Changing a nanobody against a DUF4097 domain-containing protein

The binder covers a stretch of β-strands and adjoining loops on a DUF4097 domain-containing protein from Lachnospiraceae. This surface is rich in serine and threonine, with hydrophobic and charged residues among them. Structures and outcomes alike are computed rather than measured, with each effect coming from a comparison of predicted interfaces.

Target sequence: MIQVNISLSTGDINFFASVSKLAKIKAITGNIRVENTSAGALDLSVTTGKVTVSGATCRDDITVDVVTGSAYLTDSSCRSVISSGITGSISLNNVIQEVRMDRKNE

Starting nanobody: QVKLEESGGGLVQAGGSLRLSCAASGRTSSIRIMGWFRQTPGKERELVAAIAWSLDSPHYADSVKGRFTISRDNAKSTVYLQMNSLKPEDTAVYYCAAAGNNYNEKYWGPGTQVTVSS

Co-folded model of the target and the binder:
């Protein structure tokens, strides 16, 4: 697949694929699970719910937006993780980011 | 950083309307999500409506669907909440919230009181 665009209003999305460019997955209310996926980039968005990414390999960014809820990324690699959320939490475990995350706390 | 400033709250009769505004200033280019939350005494803040730049349509709490409309004015970095057919149970402090492009960028306005009388 070259590009993927999946949108649901309510429900769960389980995703496992090889995508040469962008995989964009959206839900308003529900859960997004991405497992063992290779992509150019991942763009994952949920207003209310959970995003789980496990075993993803991306050449570019993984972007995760969860307005209220939680995101969990494990055992993945990408250029960088871009994450946003108002009242939820985002947790990364064993995620390798190509872009140096220099500690420029000056 | 980003500063949020709400306006438009006040006292209104049941069945009436109010329009809330939230102006964002500062480094607003990093904002990816804006929304409205409300809180009554003794309860946690609850989501009322939200716009995420990455989503195709706004989200609304079930209790306000069909009555409230959130909209965004990118030119002014402002979001609005049009509240129609107001009910006494809509009485709360309404907070504007925004989130940036990393986990630690979360911003809240000071809140504006909305009171709906019977």
């Amino acid at each position: 697949m070259i590009q993927v665009n999946i949108s649901l209003s309510t429900g769960d999305i389980n995703f496992f694929a090889s995508v040469s460019k962008l995989a964009k997955i959206k839900a308003i209310t529900g859960n997004i699970r991405v497992e063992n996926t290779s992509a150019g980039a991942l763009d994952l968005s949920v207003t209310t719910g959970k995003v789980t990414v496990s075993g993803a390999t991306c050449r570019d960014d993984i972007t995760v937006d969860v307005v209220t809820g939680s995101a969990y990324l494990t055992d993945s690699s990408c250029r960088s993780v871009i994450s946003s959320g108002i009242t939820g939490s985002i947790s990364l475990n064993n995620v390798i980011q190509e872009v140096r995350m220099d500690r420029k706390n000056e | 950083q980003v500063k949020l400033e709400e306006s438009g709250g006040g006292l209104v009769q049941a069945g009436g309307s109010l329009r809330l505004s939230c102006a964002a200033s500062g480094r607003t280019s990093s904002i990816r999500i804006m929304g409205w939350f409300r809180q009554t005494p003794g309860k946690e803040r609850e989501l009322v409506a939200a716009i995420a730049w990455s989503l195709d349509s706004p989200h609304y709490a079930d209790s306000v669907k069909g009555r409230f409309t959130i909209s965004r004015d990118n030119a002014k970095s402002t979001v609005y909440l049009q509240m129609n057919s107001l009910k006494p149970e809509d009485t709360a402090v309404y907070y504007c919230a925004a989130a940036g492009n990393n986990y630690n960028e979360k911003y809240w306005g000071p809140g504006t009181q909305v009171t709906v009388s019977s």

Residues are numbered sequentially along each chain, not by an antibody scheme. Each variant is made from, and compared with, the current lead, meaning the best design so far.

1. What happens when A97R and G100R enter CDR3 together? Predicted affinity increases. The binder's R97 keeps the alanine's contact with target I86 and adds a hydrogen bond to its backbone, while R100 retains the glycine's backbone bond to target S84. Elsewhere, binder D56 loses its salt bridge with target K26. Neither change can be credited alone, and both pass into the current lead.

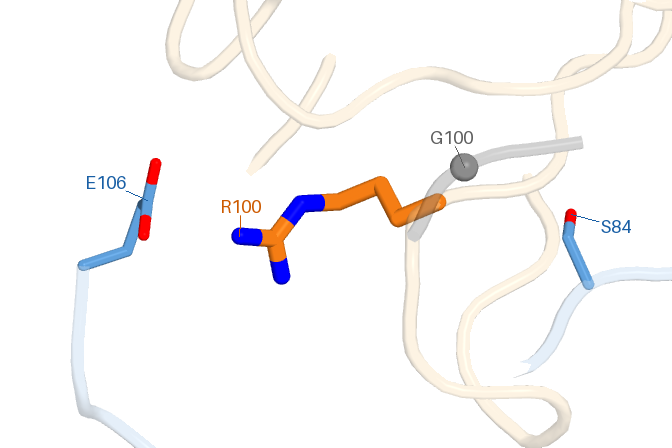
G100R with target S84 and E106; close-ups show the old side chain in gray, the new in orange and target residues in blue. Each close-up shows one of several predicted models, with close polar atoms joined by dashes; the text goes by what most predictions agree on, which may be fewer bonds.

2. How does S54Y in CDR2 fare alongside K106F in CDR3? The pair is predicted to diminish binding sharply. Binder S54 hydrogen-bonds to target K26, S45 and D65, whereas tyrosine only rests against D65. Binder F106 gives up the lysine's contact with target I86, and R100 loses its backbone bond to target S84. The aromatic ring may fit poorly among polar partners, but either change could be responsible.

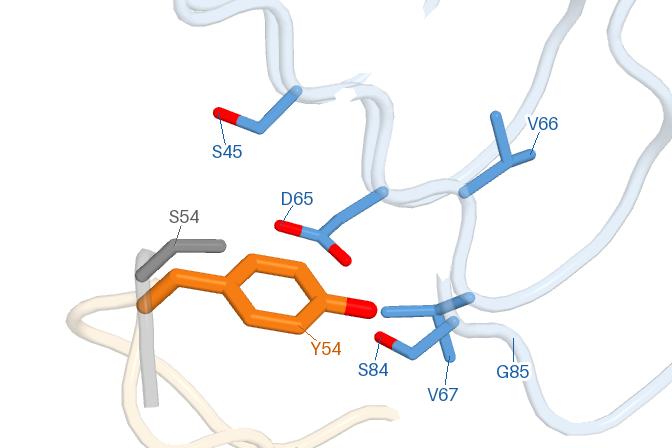
S54Y with target residues including S45, D65 and V67.

3. What do L55T in CDR2 and A99V in CDR3 do? Predicted affinity decreases. Binder L55 lies across target K26, S45 and T47, while the shorter threonine merely grazes K26 and T47. Binder V99 sits against target S84 and I86, but the backbone bonds from positions 99 and 100 to S84 disappear. Either loss could plausibly account for the result.

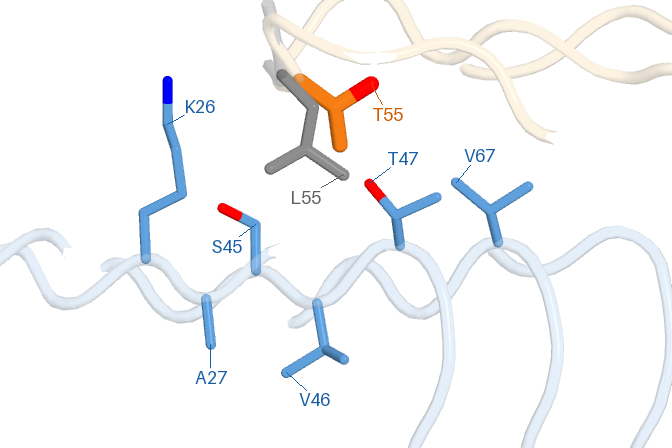
L55T with target residues including K26, S45 and T47.

4. Does S54K on its own alter the picture? It is predicted to be deleterious. The lysine forms salt bridges with target D43 and D65, but the serine's hydrogen bonds go, and binder L55 leaves target T47. Complementary charge apparently does not compensate for putting a long side chain where a small polar one fits.

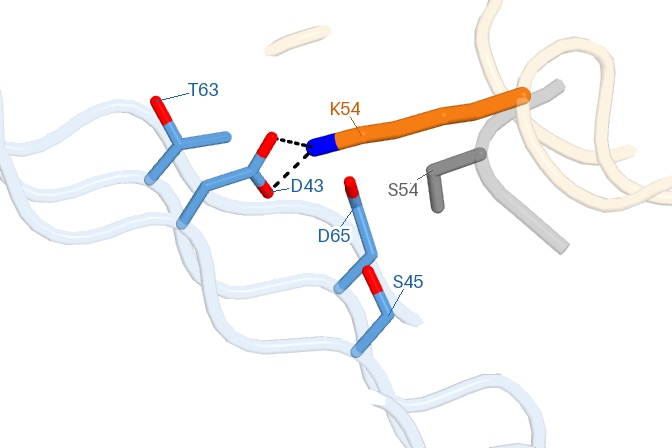
S54K with target D43, S45, T63 and D65.

5. What comes of reversing a CDR3 charge with E105K? The change is predicted to be neutral, and the current lead stays. The glutamate has no lasting partner, and the lysine only brushes target N105. Binder K106 trades contact with target I86 for a bond to the G85 backbone. Charge seems to matter little at this peripheral position.

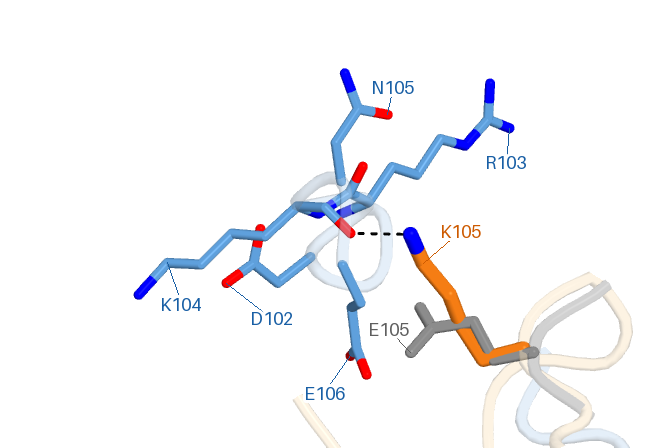
E105K with the target's D102 through E106.

6. And if I33G removes a CDR1 side chain? Predicted affinity decreases steeply. The isoleucine nestles against target V67, S84, G85 and I86, whereas glycine hardly reaches I86. Binder L47 also loses contact with target I86, and R100 its backbone bond to target S84. This suggests that the isoleucine both fills a partly hydrophobic patch and supports neighbouring contacts.

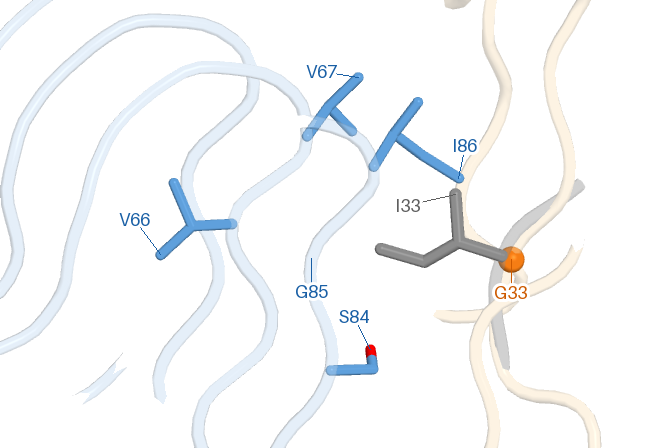
I33G with target V66, V67, S84, G85 and I86.

7. What follows when G35I adds a side chain in CDR1? It is predicted to be strongly deleterious. The glycine makes only glancing contact with target I86, and the variant cannot be placed reliably on the target. There may be no room for a branched side chain here, though no contacts are available to confirm that.

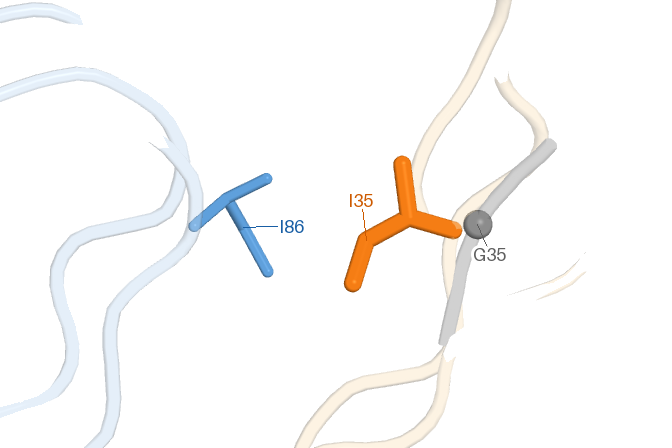
G35I with target I86.

8. Does R27W in CDR1 make a difference? Predicted affinity is essentially unchanged, and the change is not kept. The arginine hydrogen-bonds to the backbone of target N105, while tryptophan finds no regular partner. That bond, near the end of the target chain, probably contributes little.

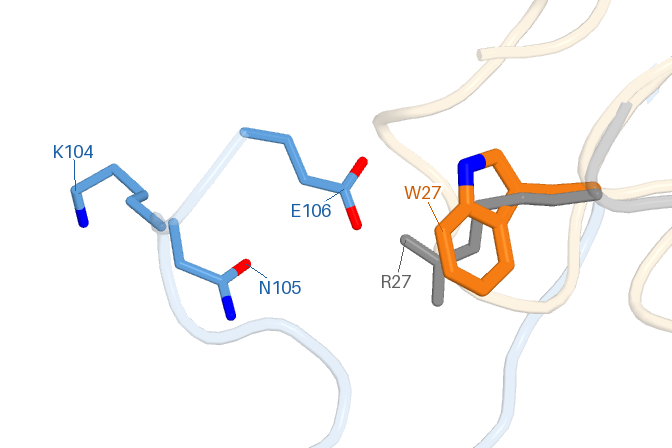
R27W with target K104, N105 and E106.

9. How does the design respond to P58G in CDR2? The change is predicted to boost binding and joins the current lead. Proline has no persistent target contact, and glycine only skims target T47. Meanwhile, binder R97 loses its hold on target I86, and R32 parts from target I82. The contacts do not explain the gain; removing proline's rigid ring may let the loop settle more comfortably.

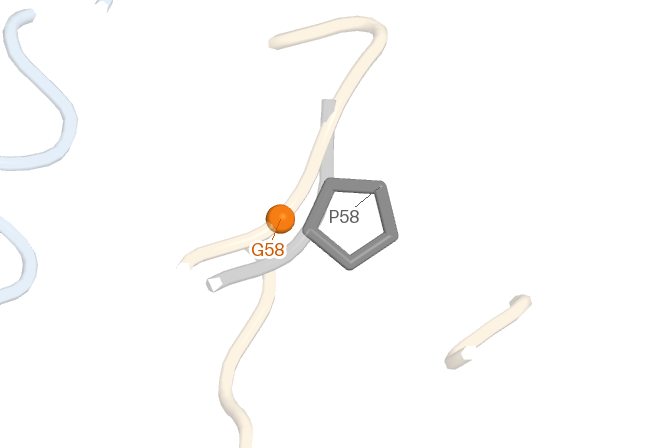
P58G, with no target residue close enough to be drawn.

10. What is the effect of N101K in CDR3? Predicted affinity decreases greatly. The asparagine's backbone bonds to the backbone of target S83, much as neighbouring strands pair. Lysine loses this bond and makes only faint contact with target I82, S83, S84 and M101. Although every residue has a backbone, the side chain apparently influences whether it lines up.

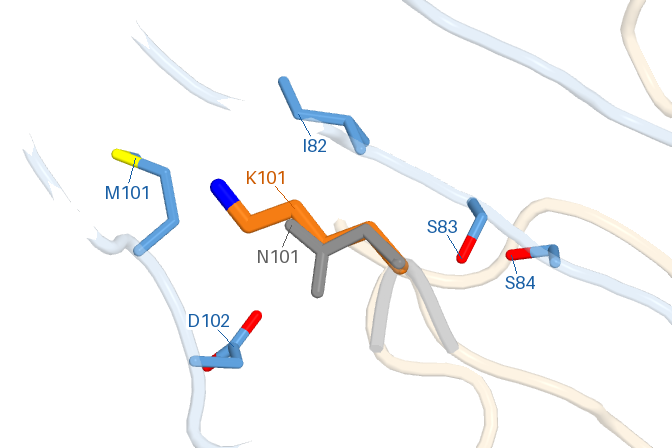
N101K with target I82, S83, S84, M101 and D102.

11. What if R32L makes a charged CDR1 position hydrophobic? This is predicted to diminish binding severely. The arginine lies against target D65 and S84 and forms a salt bridge with D65, whereas the leucine variant has no dependable modelled placement. Leucine cannot pair with an acid, so the missing salt bridge is a likely cause.

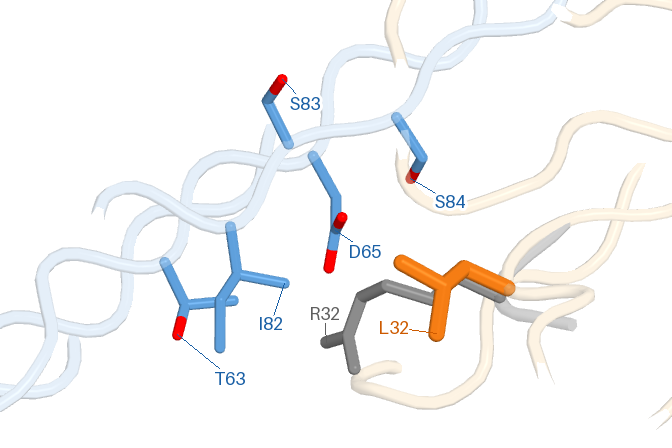
R32L with target residues including D65, I82 and S84.

12. How do L55F in CDR2 and Y103H in CDR3 work out together? They are predicted to be deleterious. Binder F55 gains target I28 but loses T47. Binder Y103 spreads over target S83 to G85, S89 and I90, bonding to the backbones of S83, G88 and S89; histidine manages only a bond to S83 and contact with S89 and I90. The smaller ring may cover too little, although the two changes are not separated.

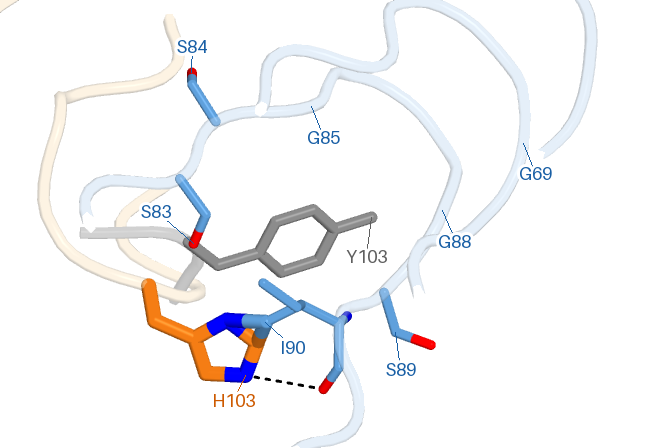
Y103H with target residues including S83, G88, S89 and I90.

13. Does swapping isomers with I33L matter in CDR1? Predicted affinity decreases by a wide margin. Leucine reaches the same target residues as isoleucine, plus D65. Yet binder L55 loses target V46, and the R100 backbone bond to target S84 vanishes, as it does with I33G. The site seems to need isoleucine's particular shape as well as its hydrophobicity.

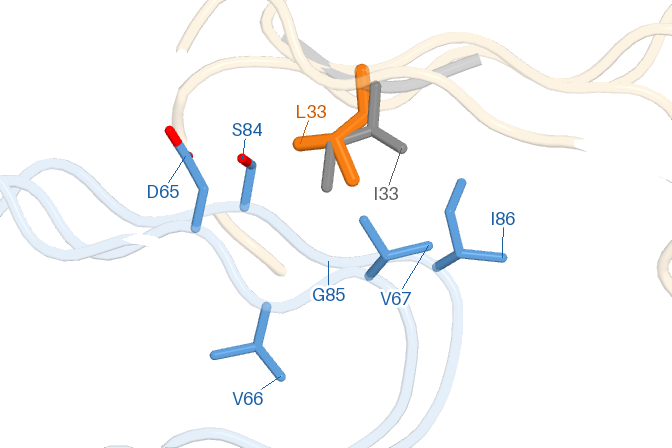
I33L with target residues including D65, V67, S84 and I86.

14. What does R100S do in CDR3? It is predicted to be neutral, so the current lead keeps arginine. Serine makes the same backbone bond to target S84, as does the original glycine. The main chain therefore appears to do most of the work at this position.

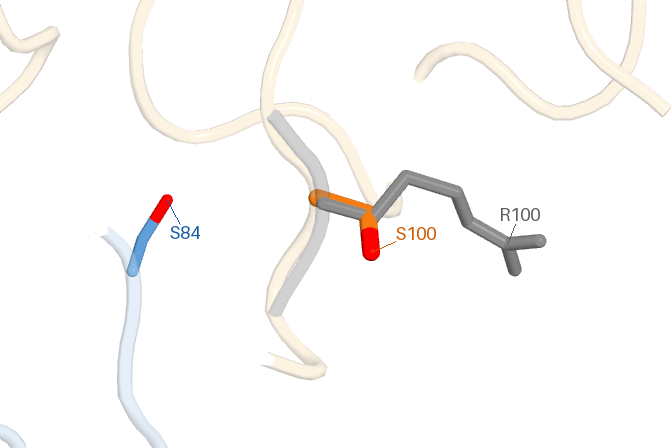
R100S with target S84.

15. Where does S57G in CDR2 take the design? Predicted affinity increases, and this variant becomes the current lead. Serine only brushes target I28 and T47, while glycine forms a backbone hydrogen bond to T47. Binder L55 gains contact with target I28, though S54 loses its bond to target D65. Glycine's flexibility may let the loop lie closer to the surface.

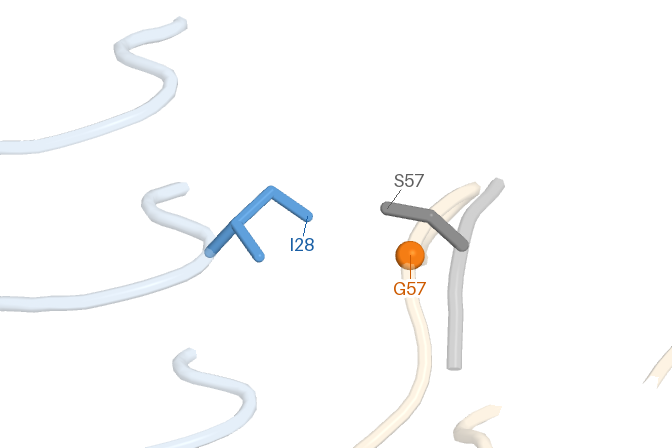
S57G with target I28.

16. How does R27G in CDR1 compare? Predicted affinity holds about level, and the change is left behind. Here the arginine just grazes target N105 and E106, and glycine makes no sustained contact. Together with R27W, this points to a tolerant position at the rim.

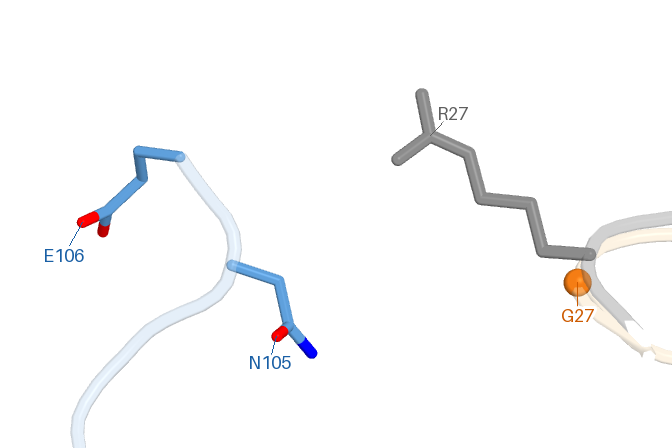
R27G with target N105 and E106.

17. What results from combining R32L in CDR1 with R100S in CDR3? The pair is predicted to be highly deleterious. Binder L32 still meets target S84 but lacks the salt bridge with D65. Binder S100 keeps the backbone bond to target S84 while losing the arginine's bond to the backbone of target E106. The single changes, tested on an earlier lead, suggest that R32L bears most of the cost.

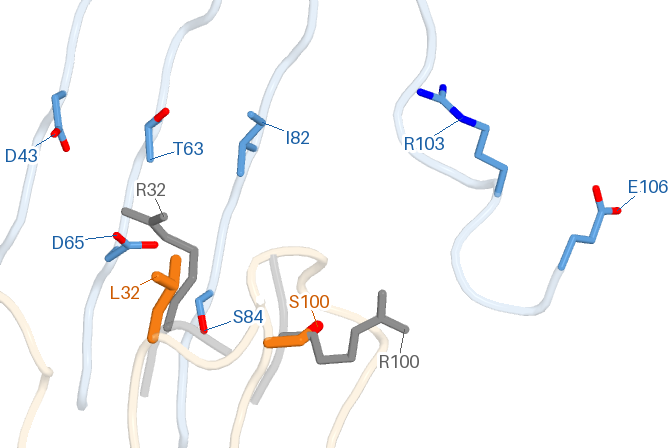
R32L and R100S with target residues including D65, S84 and E106.

The best design overall is variant 15, which carries S57G, P58G, A97R and G100R. Its predicted affinity is far above that of the starting nanobody, and its interface is modelled with confidence.

Final sequence: QVKLEESGGGLVQAGGSLRLSCAASGRTSSIRIMGWFRQTPGKERELVAAIAWSLDGGHYADSVKGRFTISRDNAKSTVYLQMNSLKPEDTAVYYCRAARNNYNEKYWGPGTQVTVSS

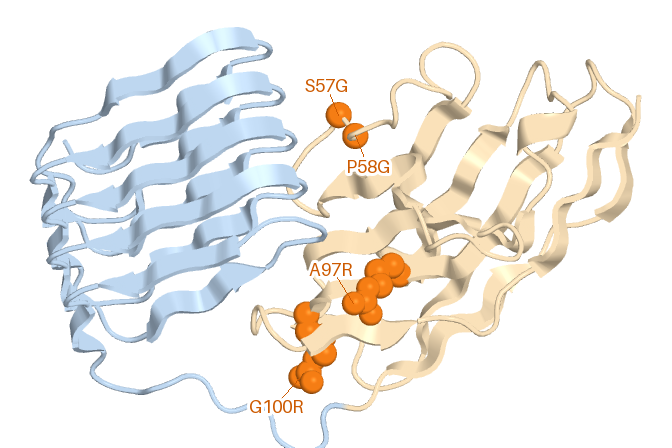
The whole final complex, with the target in pale blue, the binder in pale orange and side chains that differ from the start as orange spheres.

What does this target want from a binder? In CDR1, the predictions favor arginine at position 32 to pair with target D65, and isoleucine at 33 to fit against target V67 and S84 to I86. Binder F37, L47 and K106 also gather around target I86. In CDR3, they favor a backbone that bonds to target S83 and S84, with asparagine at binder position 101 and probably tyrosine at 103, although the latter is changed only as part of a pair.

In CDR2, the predictions favor a small polar serine at binder position 54, probably leucine at 55, and glycines at 57 and 58, where the loop meets target T47. Binder positions 27, 100 and 105 tolerate the substitutions tried. The predictions argue against long or bulky side chains at binder positions 35 and 54, losing the charge at 32, reshaping 33, and changes that break the CDR3 backbone bonds to the target.